The target is a methyltransferase from Pseudomonadota, possibly a single domain of the full protein. Its binding site is built mostly from loops and helices, with a short stretch of strand, and mixes aromatic, aliphatic and proline residues with polar and charged ones.

Target sequence: MPSVEPAGTALFLKRWLRRPFATGAVVPSGRPLAEAMAATTRAAIDGRPGHVIELGAGTGGVTKALLAAGIAADRLILVERDPEFATFLRRHFNGPRILEGDAARLPRLLADHGIAPIAAVVSSLPLLSLPTDVVNGIVAGAFEALPRGAALVQFTYGPKPPIPRALRERLHLDGAHGKRIWRNVPPAVVWTFTRPAA

Starting nanobody sequence: QLQLVETGGGLVKPGGSLRLSCVVSGFTLSKLWMAWVRQAPGKELEWVSSIFTGGGSSMYEDSVKGRFTISTDNAKNTLYLQMSSLKPEDTAVYYCARDHEGAVGMLYWGQGTQVTVSS

Predicted structure:
């Protein structure tokens, strides 16, 4: 096992034995990516009212960066399917609302809790690793909740967009990305997807 | 349960070669990012190379490009790092690590294998 890493490493080590694909993960060497995700989200919500929805918050690496970037805690809603991560998030963050729920059913989850409007969705979900039906549901659901022009912020370690081309074309998404963050271990790229005005 | 076990390290002279192996169990190498990461004595973790096990993508840290090759044999649930033209600066514990895109960074790590490059 690697030596102790900051911020949630012990919880991740316990989790890797059980459900590796179902949980978000934070490694201390991931701080540059978390900061880039937060900065991108902060820029995307400038001038927009409403909540910031984080999908797959895990142990809160991106959550912490979002708060540090100045996103108010009462704007931030964390959606986490895994009850142990949800419990962890409730213990370690004061202010953000935590919804234990399925990101593939995001519009229903938000409606059930009276949450609107939505300024951005930020996602750490492993879209390229999930079944096609699940990815379609997550992405379509996010854009159902988002106003036109509002962003879905998603990262990937790879060179290609984290949303498959067929889905981007079907939903009429524009995508843009930053430079690869070589300081991150492993290096990663932050993508922003929007549904433009008709 | 989920395990990653690195083997193939050892003592080698500068200019030599080693092949590291990482055998995984508890999950299948399919459609996920895996990496080799190393830690030299007294240094921070350093990313070495990454590969998407679904095919088509591999990446390397600049100092190892052309000398190291990452690959997988998904049928054997094994990740490899072929190292050649080894330098004393490559001395480190090498870890096989598994990506989860829901996390910023690598979540799951093996116990590591020591590579020592010395005259």
């Amino acid at each position: 096992m690697p030596s102790v890493e900051p911020a949630g490493t012990a919880l991740f080590l316990k989790r890797w034995l059980r459900r590796p694909f179902a949980t978000g993960a934070v490694v201390p060497s991931g701080r540059p990516l978390a900061e880039a995700m937060a900065a991108t989200t902060r820029a995307a919500i400038d001038g927009r009212p409403g909540h910031v929805i984080e999908l797959g918050a895990g142990t809160g690496g991106v959550t912490k960066a979002l708060l540090a970037a100045g996103i108010a805690a009462d704007r931030l809603i964390l959606v986490e399917r895994d009850p142990e991560f949800a419990t962890f998030l409730r213990r370690h963050f004061n202010g953000p609302r935590i919804l234990e729920g399925d990101a593939a059913r995001l519009p229903r989850l938000l409606a059930d809790h009276g949450i609107a409007p939505i300024a951005a969705v930020v996602s750490s979900l492993p879209l390229l690793s999930l079944p096609t039906d699940v990815v379609n549901g997550i992405v379509a659901g996010a854009f159902e909740a988002l106003p036109r022009g509002a962003a879905l912020v998603q990262f990937t370690y790879g060179p290609k967009p984290p949303i498959p081309r067929a889905l981007r074309e079907r939903l009429h998404l524009d995508g843009a990305h930053g430079k690869r963050i070589w300081r991150n271990v492993p290096p990663a790229v932050v993508w922003t997807f929007t549904r433009p005005a008709a | 349960q989920l395990q990653l076990v690195e083997t193939g390290g050892g003592l080698v002279k500068p200019g030599g070669s080693l092949r590291l192996s990482c055998v995984v169990s508890g999950f299948t190498l399919s459609k996920l990012w895996m990496a080799w990461v190393r830690q030299a004595p007294g240094k921070e973790l350093e990313w070495v190379s990454s590969i998407f096990t679904g095919g088509g993508s591999s990446m390397y840290e600049d100092s190892v490009k052309g000398r190291f090759t990452i690959s997988t044999d998904n049928a054997k649930n094994t990740l490899y790092l072929q190292m050649s033209s080894l330098k004393p600066e490559d001395t480190a514990v090498y870890y096989c690590a598994r990506d989860h895109e829901g996390a910023v960074g690598m979540l799951y790590w093996g116990q590591g294998t020591q590579v020592t490059v010395s005259s």

All structures and binding effects here are model predictions, and experiments might show otherwise. Residues are numbered sequentially along each chain, not by an antibody scheme. Each mutant of the binder is compared with the parent sequence, the best design up to that point.

The first mutant changes Met59 to Glu in CDR2 and Tyr108 to Phe in CDR3. Met59 grazes target Tyr157 and Arg180, and Tyr108 grazes target Phe12, Arg15 and Arg19. With both changes in place, the binder is predicted to bind about as before. Phe108 rests against target Phe12, Trp16 and Val26, but the pose shifts and packing lost elsewhere may cancel the gain.

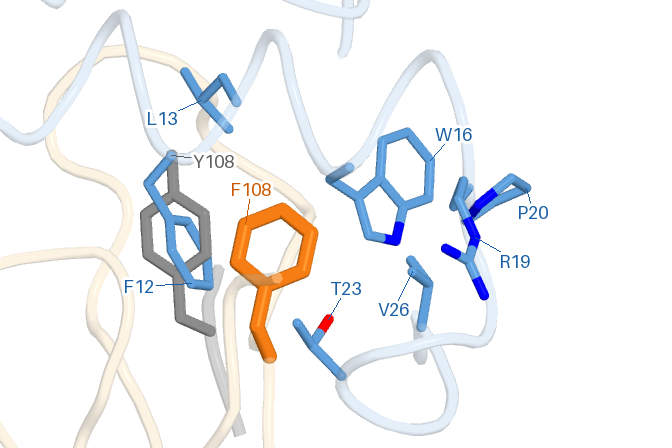
Tyr108 to Phe, with the old side chain gray, the new one orange, and target residues including Phe12, Trp16 and Val26 blue. The close-ups each come from a single predicted structure, whose polar contacts are dashed; the text counts only contacts that most of the models share.

Again from the starting sequence come Phe52 to Arg in CDR2 and Ala103 to Gly in CDR3. Phe52 lies against target Leu128, while Ala103 skims target Phe155 and Tyr157. The computed result is weaker binding. No reliable pose emerges, so contacts cannot explain the loss.

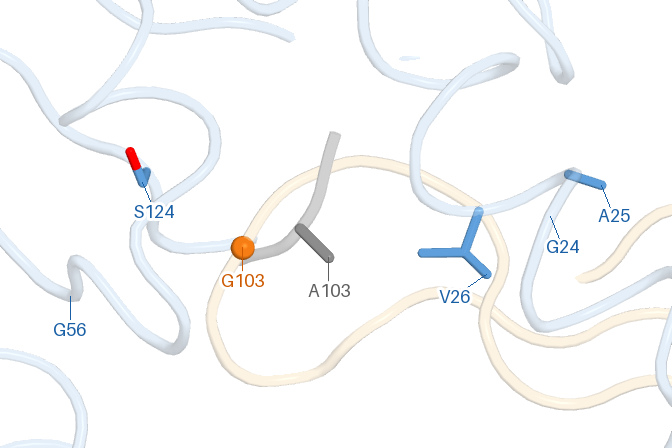
Ala103 to Gly, with target Ala25, Val26 and Ser124.

In CDR1, Lys31 to Val is paired with Leu32 to Tyr. The Lys31 backbone hydrogen-bonds to target Ser129, which Leu32 only brushes. Predicted binding after these changes is about the same. Val31 keeps the bond and adds packing on that serine, while Tyr32 remains peripheral. A backbone bond plausibly tolerates a different side chain.

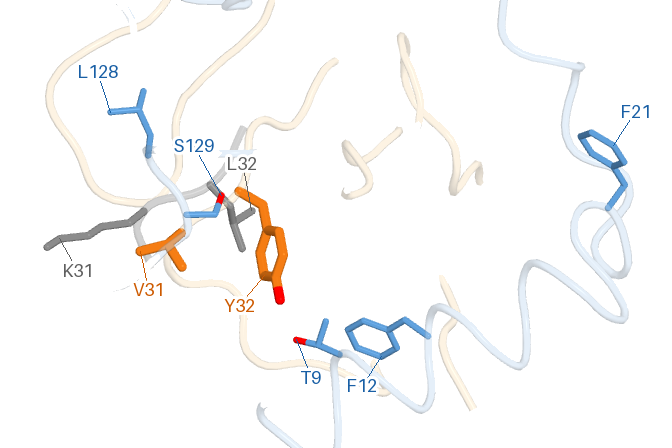
Lys31 to Val and Leu32 to Tyr, with target Leu128 and Ser129.

In CDR3, Glu101 to Tyr accompanies Ala103 to Val. Glu101 sits against target Pro126, and Ala103 makes only glancing contact. Once these changes are made, the binder is predicted to bind more tightly, and this becomes the parent sequence. In a shifted pose, Tyr101 contacts target Met1, Val4, Phe85 and Pro126 and hydrogen-bonds to Glu80, while Val103 meets target Trp16. Both probably bury more nonpolar surface, though their contributions cannot be separated.

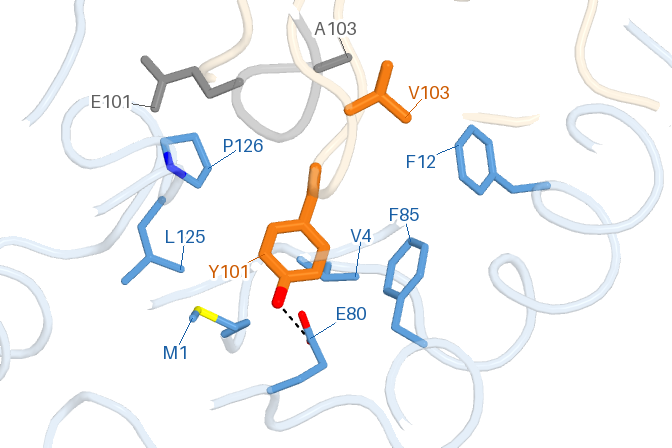
Glu101 to Tyr and Ala103 to Val, with the old binder overlaid on the new pose beside target Glu80, Phe85 and Pro126.

The next mutant combines Leu32 to Phe, Phe52 to His and, in CDR3, Val104 to Tyr. Leu32 brushes target Ser129, Phe52 covers target Leu128 and Ser129, and Val104 meets target Gly30, Leu33 and Phe155. The calculation gives weaker binding. Phe32 stays peripheral, while His52 and Tyr104 hydrogen-bond to the target backbone at Leu128 and Gly30, respectively. Those bonds may not repay the lost packing at position 52 and the loss of Tyr101's bond to target Glu80.

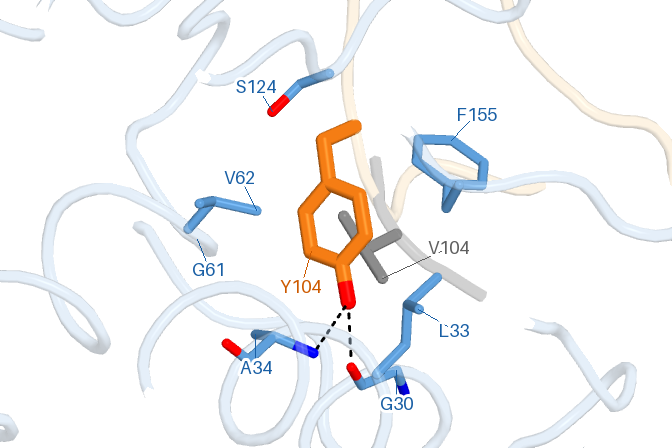
Val104 to Tyr, with target Gly30, Leu33, Val62 and Phe155.

Gly55 to Asp in CDR2 comes with Asp99 to Pro and His100 to Phe in CDR3. Gly55 has no steady partner, Asp99 grazes target Tyr157, and His100 leans on target Phe12. Modelled binding after these changes is stronger, and all three are carried forward. Asp55 forms a salt bridge with target Lys160, and Pro99 fits against target Tyr157 and Pro186. Phe100 covers target Thr9, Phe12 and Leu13, its backbone bonding to target Tyr157. Charge pairing and nonpolar packing may both help.

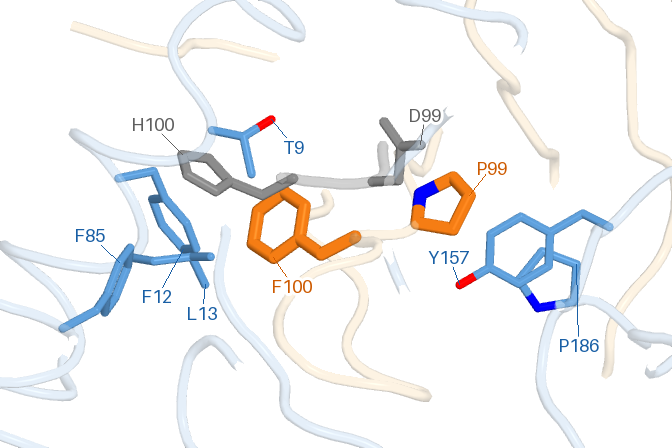
Asp99 to Pro and His100 to Phe, with target Phe12, Leu13, Tyr157 and Pro186.

Phe100 to His is then combined with Gly105 to Asp in CDR3. Phe100 lies on the target helix bearing Phe12, and Gly105 skims target Pro28, Gly30 and Asn184. With this pair, the binder is expected to bind much as before, so the parent sequence stands. His100 makes little contact, but Asp105 meets target Gly30, and binder Leu107 gains a backbone bond to target Ala25. The shifted pose may compensate for the lost phenyl ring.

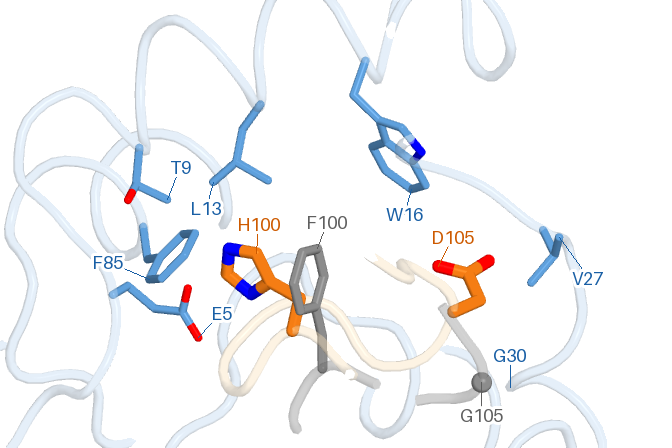
Phe100 to His and Gly105 to Asp, with target Thr9, Leu13, Gly30 and Phe85.

Another mutant joins Phe52 to Arg with Leu107 to Val in CDR3. Phe52 contacts target Leu128, and Leu107 contacts target Pro28 and Val185. Weaker binding is computed for this pair. Arg52 still lies against target Leu128 and bonds to its backbone, while Val107 moves to target Phe12 and Trp16. The rearrangement breaks binder Asp55's salt bridge, which may contribute to the decline.

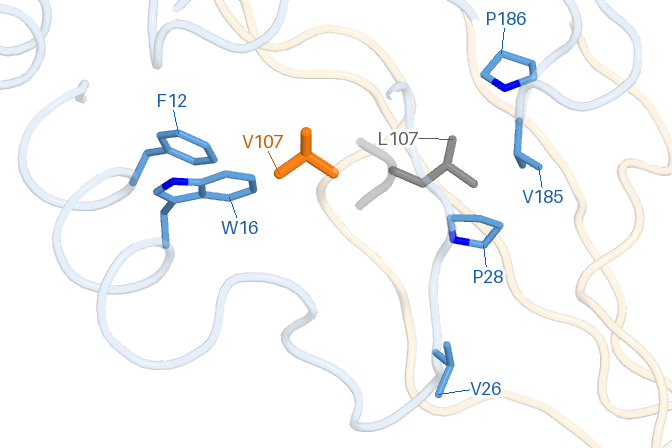
Leu107 to Val, with target Phe12, Trp16, Pro28 and Val185.

Trp33 to Tyr in CDR1 is paired with Arg98 to Lys in CDR3. Trp33 rests on target Tyr157 and Gly158, and Arg98 hydrogen-bonds to target Thr9. Binding afterward is predicted to be stronger, and both changes enter the parent sequence. Tyr33 keeps the packing and adds hydrogen bonds to target Thr156 and the Gly158 backbone, while Lys98 forms a salt bridge with target Glu5. Either set of polar contacts could account for the gain.

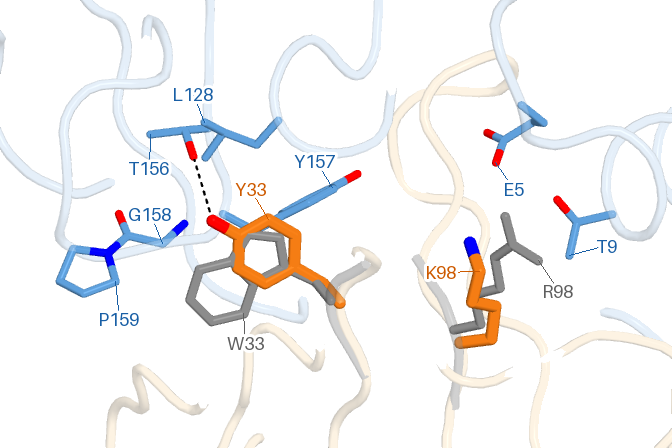
Trp33 to Tyr and Arg98 to Lys, with target Glu5, Thr156, Tyr157 and Gly158.

Next come Tyr33 to Phe, Val104 to Ala and Gly105 to Ala. Tyr33 bonds to target Thr156 and Gly158, Val104 touches target Gly30 and Leu33, and Gly105 skims the target loop around Pro28. So changed, the binder is predicted to hold the target about as before, and the changes are not kept. Phe33 loses its hydrogen bonds but reaches target Leu128, Ala104 loosens, and Ala105 meets target Gly30. New packing may offset the losses, suggesting that the hydroxyl is dispensable here.

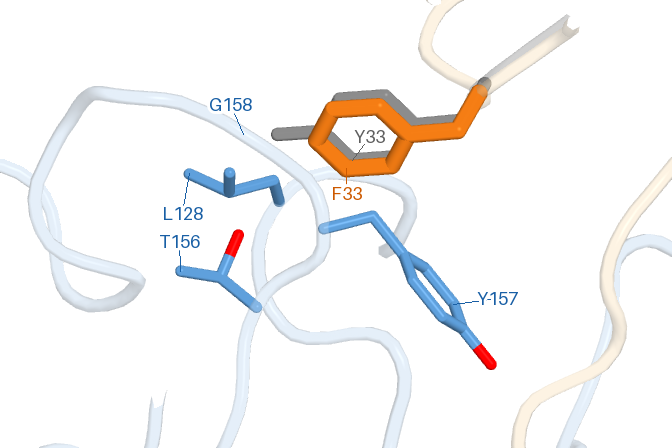
Tyr33 to Phe, with target Leu128, Thr156, Tyr157 and Gly158.

Phe52 to Arg is now paired with Phe100 to Arg. The first ring contacts target Leu128, and the second target Glu5, Phe12 and Leu13. The computed outcome is far weaker binding. Arg52 stays on target Leu128, but Arg100 merely grazes target Phe85, and binder Leu2 and Phe27 lose their hold on target Phe12 and Thr9. A charged group probably suits that largely nonpolar helix face poorly, although both changes may contribute.

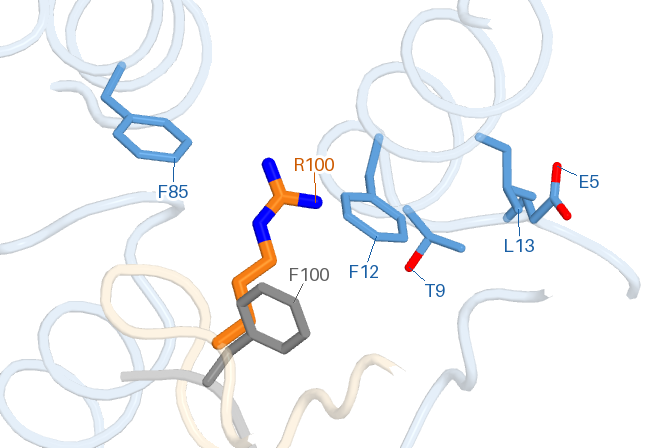
Phe100 to Arg, with target Glu5, Phe12, Leu13 and Phe85.

Tyr101 to Asp comes with Leu107 to Phe. Tyr101 sits among target Ser124, Pro126, Phe155 and Tyr157, while Leu107 touches target Pro28 and shares a backbone bond with target Val26. Once both are introduced, the binder is predicted to bind far more loosely. Asp101 retains only target Pro126, and Phe107 gains packing on target Val185 and Pro186 but loses the backbone bond. Replacing a well-packed ring with a short acid is a likely cost.

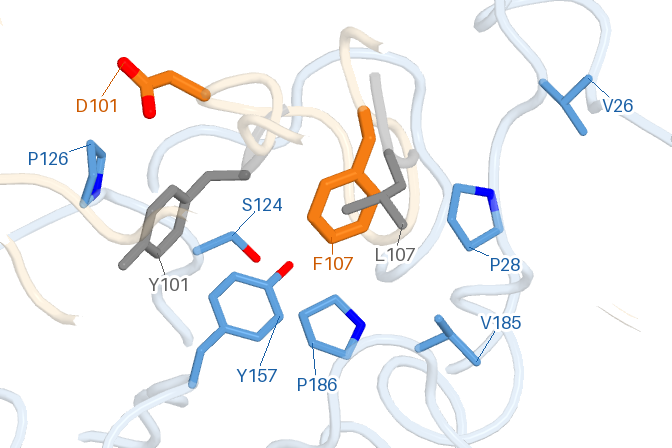
Tyr101 to Asp and Leu107 to Phe, with target Pro28, Pro126, Tyr157 and Val185.

A CDR3 mutant combines Phe100 to His, Tyr101 to Glu and Val103 to Pro. Phe100 covers target Phe12 and Leu13, Tyr101 spans target Pro126 and Tyr157, and Val103 meets target Leu13, Trp16 and Thr59. Predicted binding after these changes is much weaker. His100 and Pro103 have no steady partners, Glu101 keeps only target Pro126, and binder Lys98 loses its salt bridge. Removing neighboring hydrophobic contacts together probably unseats the loop.

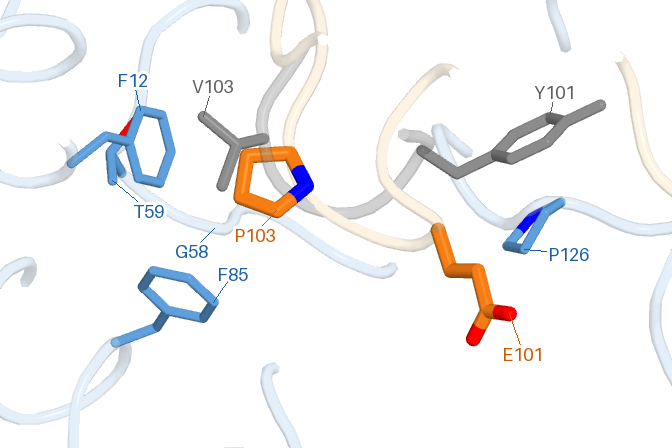
Tyr101 to Glu and Val103 to Pro, with the old binder overlaid on the new pose beside target Phe12, Thr59 and Pro126.

Lys31 to Ser is combined with Val103 to Pro. Lys31 engages target Ser129 and the Leu130 backbone, and Val103 contacts target Leu13, Trp16 and Thr59. The calculation returns weaker binding. Ser31 keeps only its backbone bond, Pro103 loses target Trp16, and binder Gly102 loses its bonds to target Glu5 and Thr59. Proline may distort the adjacent backbone, though the missing lysine contacts could also matter.

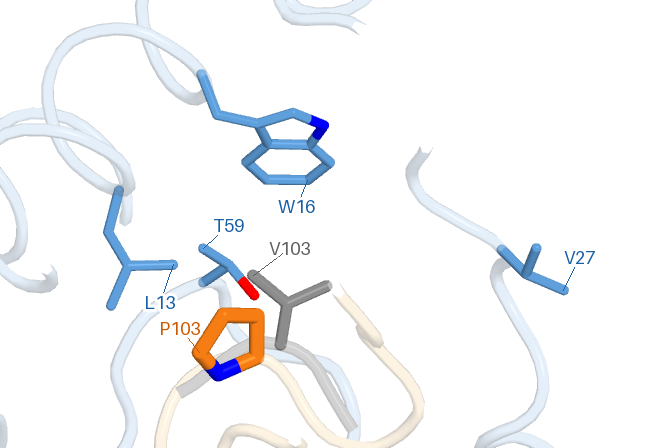
Val103 to Pro, with target Leu13, Trp16, Val27 and Thr59.

A CDR2 mutant carries Phe52 to Asp, Asp55 to Glu and Met59 to Leu. Phe52 rests on target Leu128, Asp55 pairs with target Lys160, and Met59 lies along target Gly158, Pro159 and Arg180. With these in place, the binder is expected to bind much more loosely. Glu55 preserves the salt bridge, but Asp52 has no stable contact and Leu59 retains only target Arg180. Lost nonpolar packing is a plausible cause, along with binder Tyr33's broken bonds to target Thr156 and Gly158.

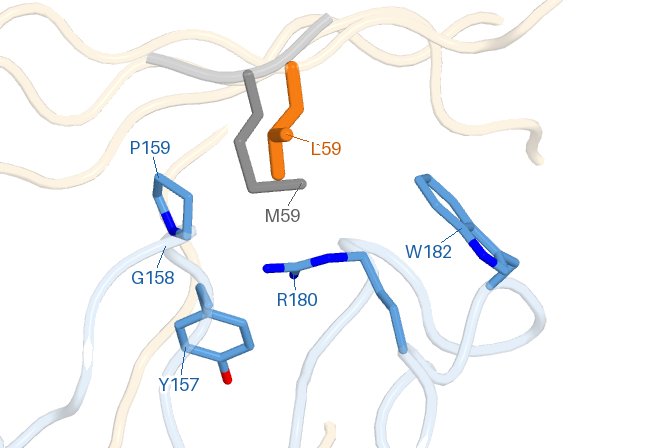
Met59 to Leu, with target Gly158, Pro159 and Arg180.

The best design in the series carries Trp33 to Tyr, Gly55 to Asp, Arg98 to Lys, Asp99 to Pro, His100 to Phe, Glu101 to Tyr and Ala103 to Val. Its predicted binding is far better than that of the starting nanobody, and its interface is modelled with confidence.

Its sequence: QLQLVETGGGLVKPGGSLRLSCVVSGFTLSKLYMAWVRQAPGKELEWVSSIFTGDGSSMYEDSVKGRFTISTDNAKNTLYLQMSSLKPEDTAVYYCAKPFYGVVGMLYWGQGTQVTVSS

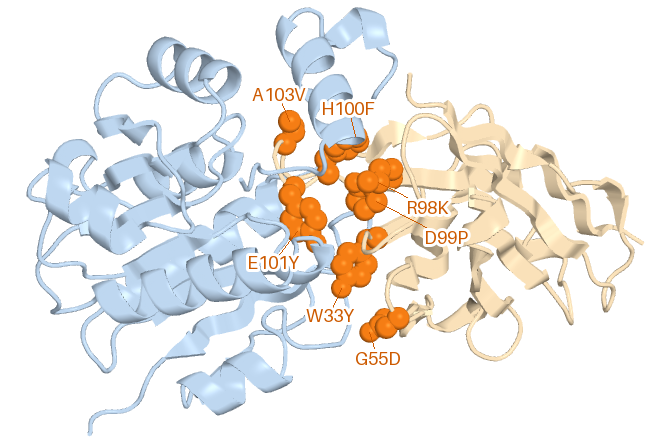
The whole final complex, with the target pale blue, the binder pale orange and the side chains that differ from the start as orange spheres.

The predictions favor a binder anchored by a largely hydrophobic CDR3, although every mutant bundles changes and individual preferences are inferred. Pro99 and an aromatic residue at 101 suit the surface around target Tyr157, while Phe100 and Val103 suit the target helix bearing Phe12, Leu13 and Trp16. Binder Gly102 and Leu107 supply backbone hydrogen bonds. Around this core, the favored design has an acid at 55 for target Lys160, Lys98 for target Glu5, and Met59 along target Pro159, with either Tyr or Phe serving at 33.

The predictions also favor keeping Phe52 against target Leu128, since every mutant with a polar or charged replacement fares worse. They argue against an acid at binder position 101, Arg at 100 and Pro at 103, while His at 100 is tolerated alongside Asp105. New hydrogen bonds appear most useful when the existing nonpolar packing stays intact.